# Engineering a nanobody against YtkD

An aspartate in a loop just beyond a hydrophobic strand offered two ways to grip the Bacillales nucleoside triphosphatase YtkD: an acidic side chain and an accessible backbone. The binder for this site was a 122-residue nanobody. All structures and binding outcomes described here were computed, not measured.

Target sequence: MKQFLDDHGKKVELAFSKNAFAEEARHVLVLCQYDGNWLLTKHKKRGLEFPGGKREAGETIEDAARREAFEETGAAFDQLEHIAEYKVTEEKGSFVKAVFWGRVKNMEKSDSYFETNGPVLVDGDLLHLRFGPEYSFIMKDQVVQECIKYIQQQQKE

Starting nanobody: QWQLVESGGGLVQAGGSLRLSCTASGFTLSTYFVGWYRQTAGNEREWVAFISTGGSTNYADSVKGRFTISRDNAKNTVYLQMNSLKPEDTAVYYCAASRSVGGVIDLLNRYWGQGTPVTVSS

A model of the two together, with the target as the first chain:
């Protein structure tokens, strides 16, 4: 379990396991890799970020991860693993977000990417590049840093 | 007029080799990410190999160790050297070029070639 504060001073608890908290995860963040590179989407308002969003009625958390990634990038996965959960605690309550790691099998081109302008691949070191002005504030978070480092460590094995 | 043209496909026996070429005209390929893809009838295009503007390479697991992607900027060309060919490598091979802007590649605005067929007989 790792603990830190976000940009707004809110407590964040990050665990590299599924079902890490009493609250069920209602949001997803999907760390996608395609062709050995990080796959992001261009959110129309926030900028470059990993796919993600809220779970809808009748979905499992994995269903939500698959749907959000497909809607925002067109990605379908060979492997999709629930690698982490994190809890953000605010004065009025808390929420839990599930983190998935996905290896993309193929990409379908779509007429609409919903809240985004579709998929991009990262050319270079995302741990460094994520601080650029084109990147969403979500990408600048310590959660994303910790999850990328975790995945990179798993890939060394 | 922007064009990518693949060449070098053909019929080869299993265990043999082919070198595919992807040559650009109307734009300078050196500032582009280039990927090779392949497609069999009734299936989606499958990624094979990738070369970045900086020369970093990556390969699909099914071809790693057998295929090598390389770039010759003087000839405005990217190559796919295919060794130890297997019948399952039979496909139409396509190259795609994408511009890198701001450290990212927009996957929706790529230049595609028309493809070069490769047949590997047993």
């Amino acid at each position: 379990m790792k603990q830190f504060l976000d940009d707004h001073g809110k407590k964040v608890e990050l665990a590299f396991s599924k079902n890490a908290f009493a609250e069920e995860a209602r949001h997803v963040l999907v760390l996608c890799q395609y062709d050995g590179n990080w796959l992001l989407t261009k959110h129309k308002k926030r900028g470059l970020e990993f796919p993600g969003g809220k779970r809808e009625a009748g979905e499992t958390i994995e269903d939500a991860a698959r749907r959000e990634a497909f809607e925002e990038t067109g990605a379908a996965f060979d492997q999709l693993e629930h690698i982490a959960e994190y809890k953000v605690t605010e004065e009025k309550g808390s929420f839990v977000k599930a983190v998935f790691w996905g290896r993309v099998k193929n990409m379908e081109k779509s007429d609409s990417y919903f809240e985004t302008n579709g998929p991009v691949l990262v050319d270079g070191d995302l741990l460094h590049l994520r601080f650029g002005p084109e990147y969403s504030f979500i990408m600048k978070d310590q959660v994303v840093q910790e999850c990328i480092k975790y995945i990179q460590q798993q890939q060394k094995e | 007029q922007w064009q990518l043209v693949e060449s070098g496909g053909g019929l080869v026996q299993a265990g043999g080799s082919l070198r595919l070429s992807c040559t650009a005209s109307g734009f300078t390929l050196s500032t582009y990410f280039v990927g090779w893809y392949r497609q069999t009838a009734g299936n989606e295009r499958e990624w094979v190999a990738f070369i970045s503007t900086g020369g970093s390479t990556n390969y699909a697991d099914s071809v790693k160790g057998r295929f090598t992607i390389s770039r010759d900027n003087a000839k405005n060309t990217v190559y796919l050297q295919m060794n130890s060919l297997k019948p399952e490598d039979t496909a139409v091979y396509y190259c795609a070029a994408s511009r890198s802007v701001g450290g990212v590649i927009d996957l929706l605005n790529r230049y595609w070639g028309q493809g070069t067929p490769v047949t590997v007989s047993s």

Numbering is sequential along each chain and follows no antibody scheme. In the starting model, the binder's third variable loop, CDR3, ran along the target from P119 to that aspartate, D123, pairing backbone with backbone. CDR2 and the framework met a second patch around target D35 and N37. Each round mutated the best design so far, called the baseline.

## Round 1: F33D+I105Y

With F33D+I105Y, recognition of the target was predicted to deteriorate. Binder F33, in CDR1, had lacked steady contacts, while I105, in CDR3, had rested against target L121 and bonded to its backbone. The variant could not be placed reliably, and neither mutation could be blamed alone. The baseline stood.

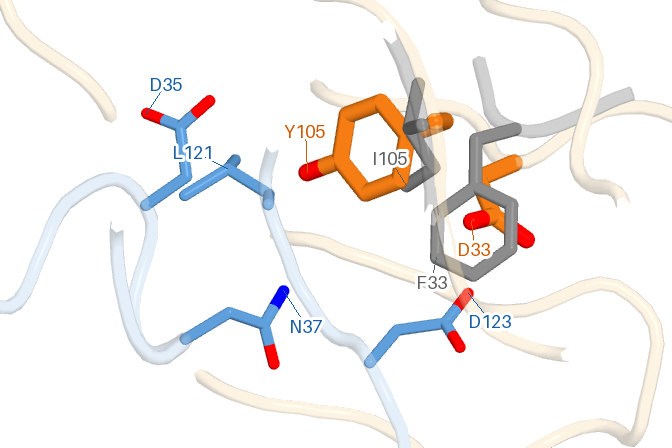
F33D+I105Y near target D35, N37, L121 and D123, with old side chains gray, new ones orange and target residues blue. Here and below, any dashes link polar atoms that lie close in one sampled model; the text follows the consensus of the predictions, so the two can differ.

## Round 2: S100R+L107Q

S100R+L107Q seemed to diminish predicted affinity. In CDR3, S100 had hydrogen-bonded to target D123, and L107 had nestled among target Y34, P119 and L121. Arginine can pair with aspartate, whereas glutamine is polar for such nonpolar surroundings, but no dependable complex emerged to show either effect. Both were discarded.

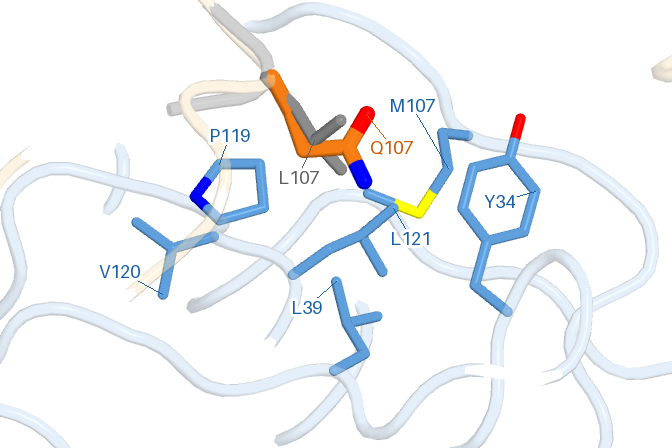
L107Q, overlaid on the earlier design's pose, near target Y34, P119 and L121.

## Round 3: L107G

The L107G mutation compromised computed affinity and was rejected. Glycine removed the side chain that had touched target Y34, P119 and L121, and the binder's position became uncertain. Lost packing or a more flexible CDR3 may have been responsible.

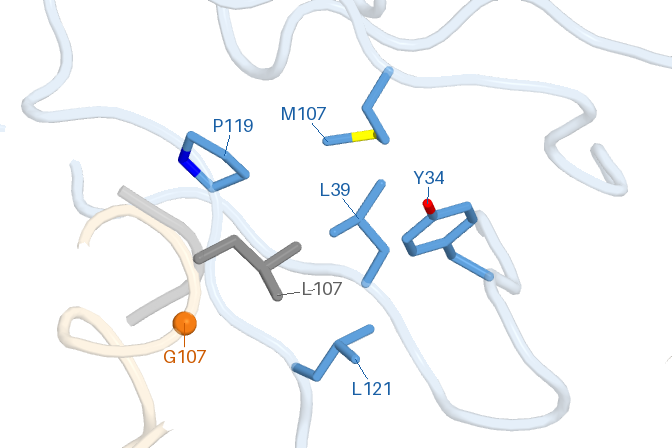
L107G, overlaid on the earlier design's pose, near target Y34, M107 and L121.

## Round 4: L108M

L108M had little effect on predicted binding. Methionine preserved this CDR3 position's contacts with target Y113 and P119 and also reached target K109. One nonpolar side chain apparently served as well as the other, and leucine stayed.

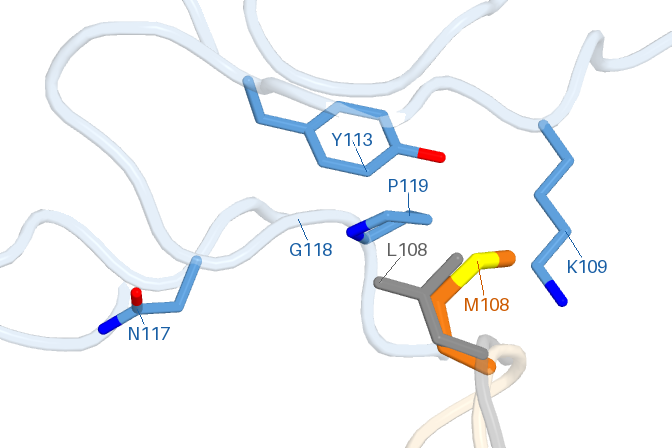
L108M beside target K109, Y113 and P119.

## Round 5: F50N

Given F50N, the variant was expected to surpass the baseline in binding by a wide margin. Phenylalanine in CDR2 had merely leaned on target N37, whereas asparagine hydrogen-bonded to both N37 and the backbone of target D35. A compact amide, able to donate and accept hydrogen bonds, probably suited this polar patch better than a ring.

Elsewhere, binder F33 gained contact with target N37, and binder T53 with target D123. In exchange, CDR3 residues L107 and L108 released target P119 and Y113, respectively. F50N entered the baseline.

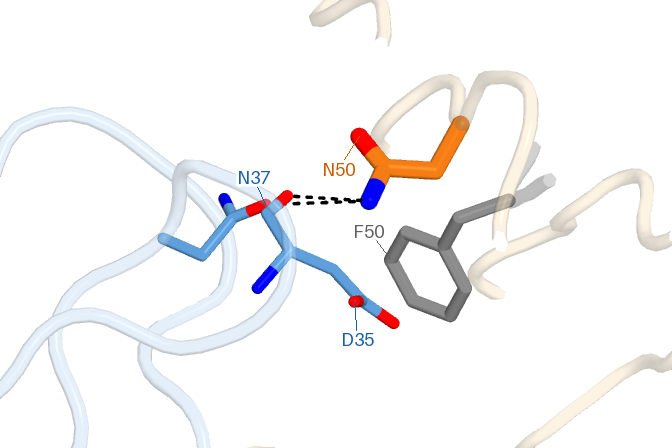
F50N beside target D35 and N37.

## Round 6: G103Y

In the modelled complex, G103Y was roughly an affinity-neutral change. Tyrosine kept this CDR3 position's backbone bond to target D123 and added packing against D123 and L129. Binder T53, however, lost its hold on D123, perhaps cancelling the gain. Glycine was retained.

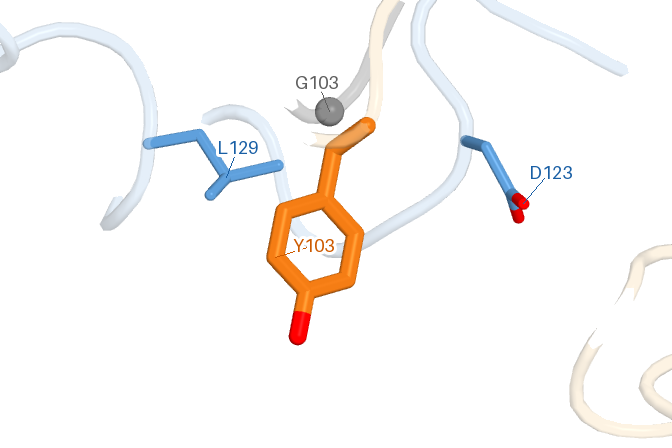
G103Y beside target D123 and L129.

## Round 7: I105H+L107Y

With I105H+L107Y, recognition was predicted to deteriorate sharply. Both CDR3 positions kept their partners, and the tyrosine added a hydrogen bond to target Y34. Yet binder N50 lost its bond to target N37, and binder T53 its backbone bond to target D123. Fitting two polar rings beside target L121 may have disturbed CDR2, although their effects were not separated. The pair was rejected.

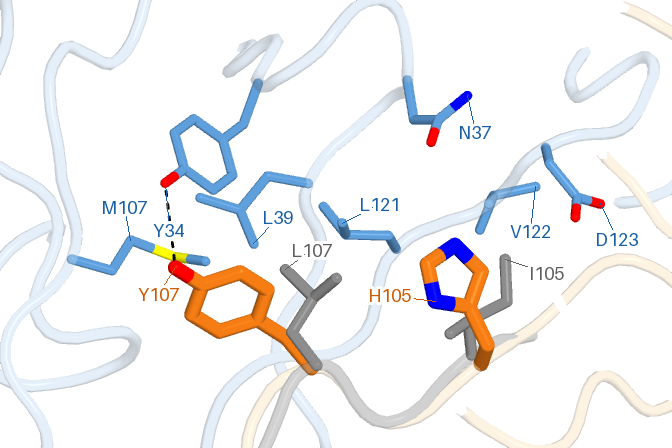
I105H+L107Y near target Y34, M107, L121 and D123.

## Round 8: N50Y

N50Y seemed to diminish modelled affinity greatly. Tyrosine still hydrogen-bonded to target N37 but gave up the bond to the D35 backbone, and binder N58 lost its contacts with target G36 and N37. The ring was probably too bulky for this polar network, even with a hydroxyl group. Asparagine remained.

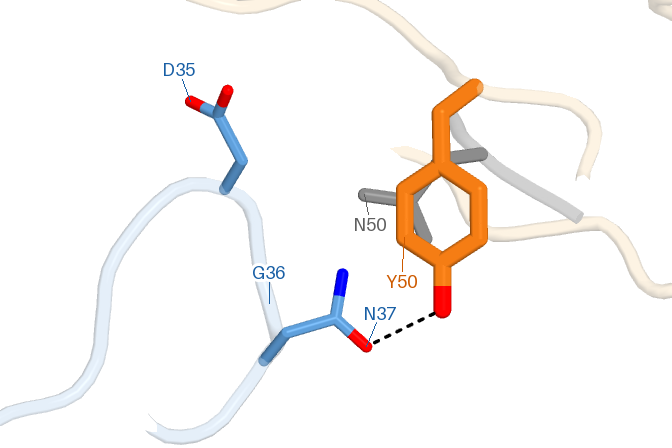
N50Y beside target D35, G36 and N37.

## Round 9: L107G

The L107G mutation this time largely spared predicted affinity. Leucine had lain against target Y34, M107 and L121, while glycine only grazed L121. Binder L108 now reached target M107, and binder R110 formed a salt bridge with target D35.

Only F50N distinguished this background from that of round 3, suggesting that a better-anchored CDR2 made the leucine dispensable. The baseline nevertheless kept L107.

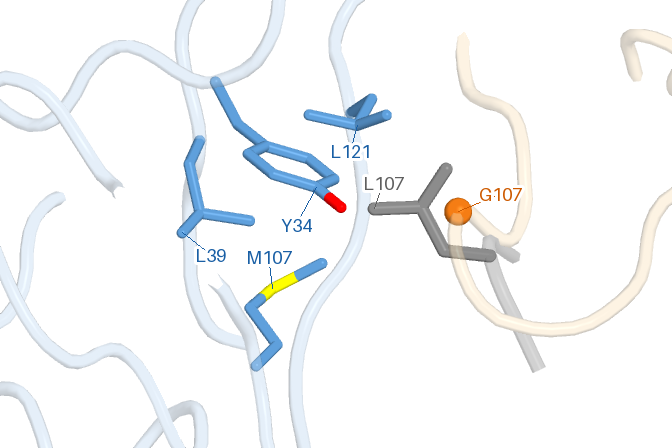
L107G near target Y34, M107 and L121.

## Round 10: I105V

I105V improved predicted binding and joined the baseline. Valine, one carbon smaller but also branched and nonpolar, kept the backbone bond to target L121 and the packing against L121 and D123. These unchanged contacts did not explain the gain.

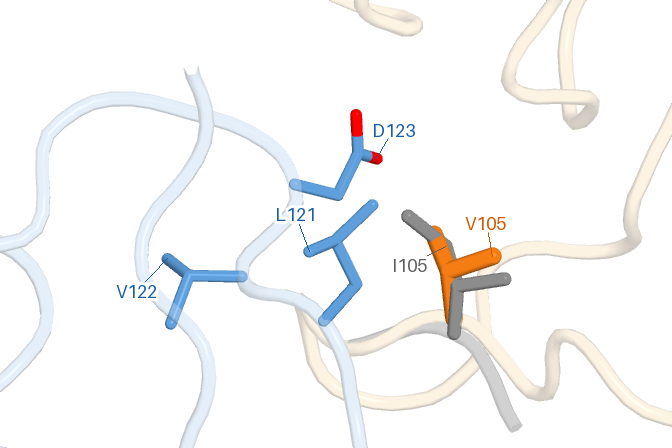
I105V beside target L121, V122 and D123.

## Round 11: V104W

Given V104W, the variant was expected to fall far short of the baseline in binding. Valine had sat against target V120, between two CDR3 residues that bonded to the target's backbone. Tryptophan may have been too large to permit that close approach, but no trustworthy arrangement was obtained to confirm this. Valine stayed.

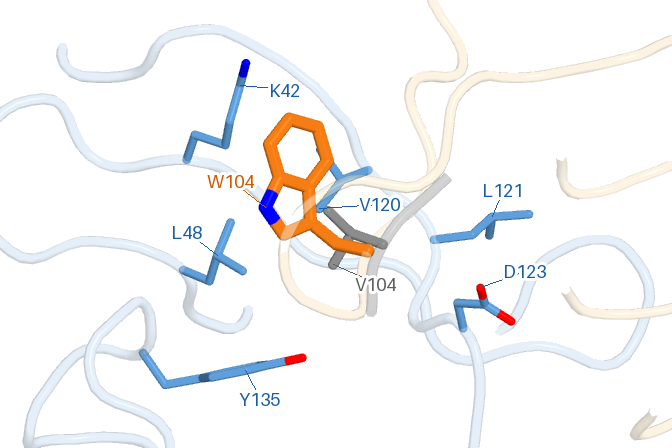
V104W near target L48, V120 and Y135.

## Round 12: T53R+V104N

In the modelled complex, T53R+V104N was a strongly affinity-reducing change. Despite its complementary charge, arginine in CDR2 kept only the backbone bond to target D123, losing threonine's other hydrogen bond and its packing. Asparagine in CDR3 still touched target V120, but set a polar amide against a nonpolar side chain. Either mutation could have been costly, and neither was kept.

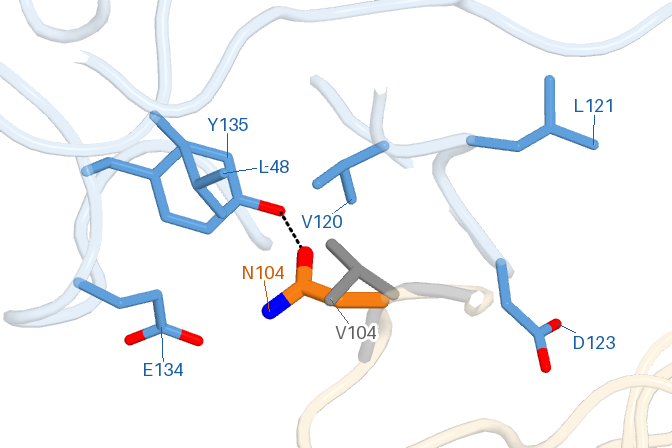
V104N near target L48, V120 and Y135.

## Round 13: N50F+T53V

With N50F+T53V, recognition was predicted to deteriorate. Phenylalanine lay against target D35 and N37 without asparagine's hydrogen bonds. Valine, shaped like threonine but lacking its hydroxyl, scarcely reached target D123. The result agreed with round 5 but left the share of T53V unresolved. The baseline was unchanged.

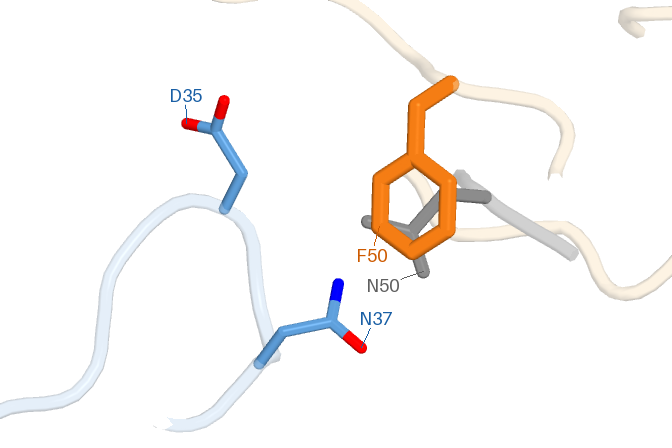
N50F beside target D35 and N37.

## Round 14: N50M+T53N

N50M+T53N appeared to diminish computed affinity. Methionine only brushed target D35 and N37, and the new asparagine hardly met target D123. Binder N58 and S100 also lost their hydrogen bonds to target N37 and D123, respectively. Weakening both polar networks plausibly explained the decline, and the pair was dropped.

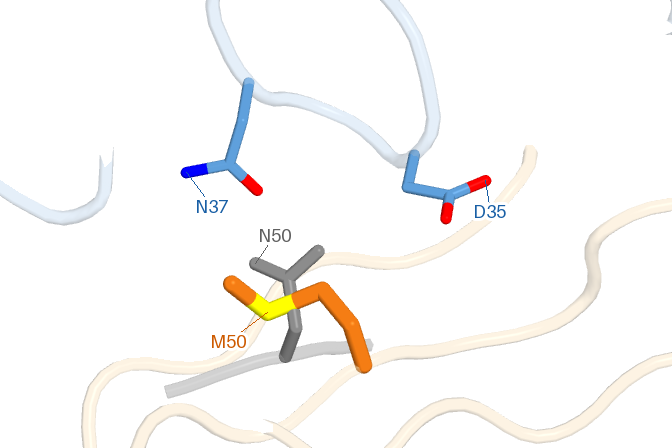
N50M beside target D35 and N37.

## Round 15: L108Y+N109K

The L108Y+N109K mutations boosted predicted affinity, and both were carried forward. Neither CDR3 position had held a steady contact in the baseline. Tyrosine now lay against target K109, whose long aliphatic stem could suit an aromatic ring, while the binder's own K109 found no lasting partner. Binder F33 also gained contact with target D123. The benefit could be assigned only to the pair.

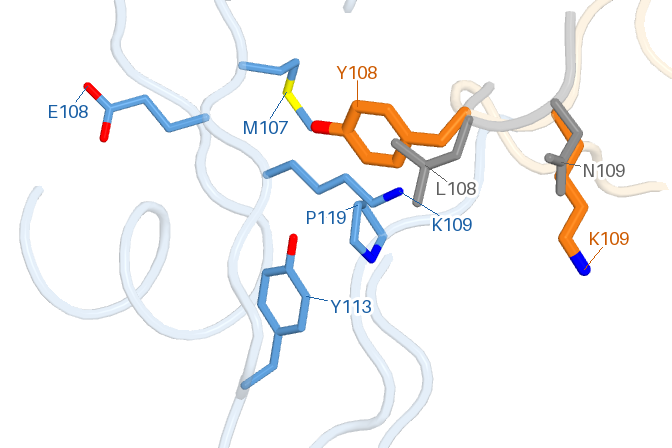
L108Y+N109K near target E108, K109 and Y113.

## Round 16: L107M

L107M had essentially no effect on modelled binding. The flexible methionine kept leucine's contacts with target Y34 and L121 and extended to target M107 and P119. Binder F33 meanwhile withdrew from target L121 and D123, possibly offsetting the added packing. Leucine was retained.

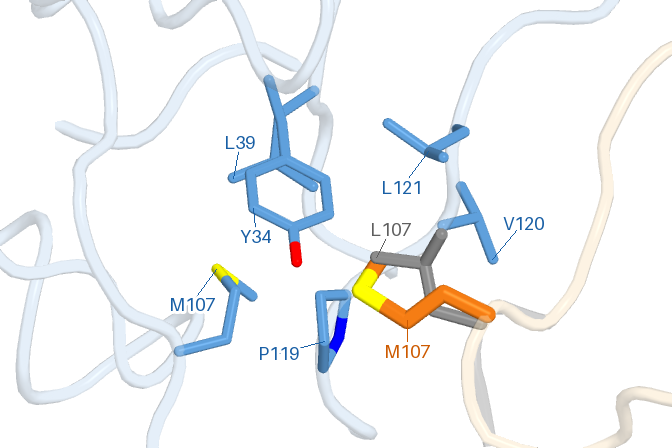
L107M among target Y34, M107, P119 and L121.

## Round 17: V105I

Given V105I, the variant was expected to bind about as well as the baseline, so valine stayed. Both residues packed against target L121 and bonded to its backbone. Valine's advantage in round 10 was no longer evident after L108Y+N109K, a difference the contacts did not explain.

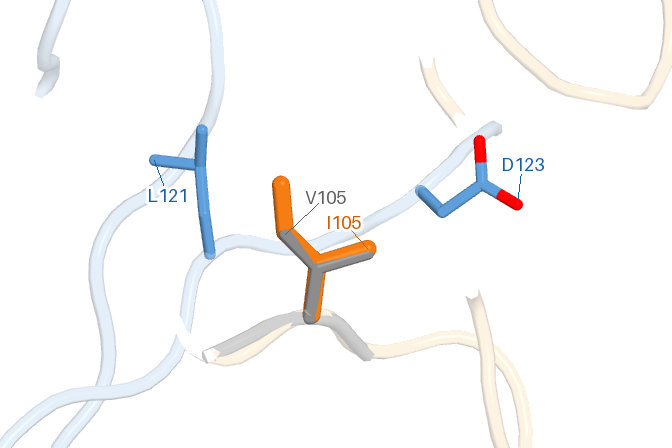
V105I beside target L121 and D123.

## The final design

The best design carried F50N+I105V+L108Y+N109K. Its interface was modelled with confidence, and it was predicted to bind far better than the starting nanobody.

Final sequence: QWQLVESGGGLVQAGGSLRLSCTASGFTLSTYFVGWYRQTAGNEREWVANISTGGSTNYADSVKGRFTISRDNAKNTVYLQMNSLKPEDTAVYYCAASRSVGGVVDLYKRYWGQGTPVTVSS

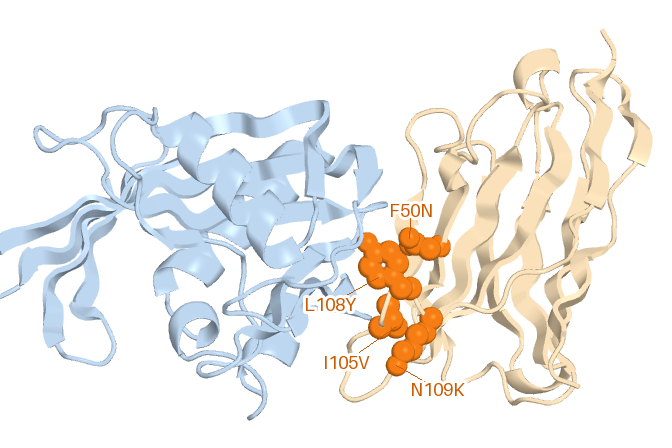
The final complex, with the target pale blue, the binder pale orange and the side chains that differ from the start as orange spheres.

## What the target wanted from a binder

The predictions favored compact hydrogen-bonding side chains at two polar patches. The clearest preference was for asparagine at binder position 50, bridging target D35 and N37, with binder Y37, W47 and N58 engaging the same patch. At target D123, binder T53 and S100 supplied hydrogen bonds. Every variant replacing T53 fared worse, although each also carried another mutation.

Along the target strand, the models favored backbone pairing through binder positions 103 and 105, with modest nonpolar side chains: valine at 104 and valine or isoleucine at 105. Once N50 was present, binder position 107 tolerated methionine or even glycine, and Y108 with K109 helped as a pair.

The predictions argued against aromatic rings at binder position 50 and tryptophan at 104. Less certainly, since the evidence came from double mutations, they disfavored polar replacements at 104, 105 and 107. Added contacts tended to bring no predicted benefit when they came at the expense of the CDR2 hydrogen bonds.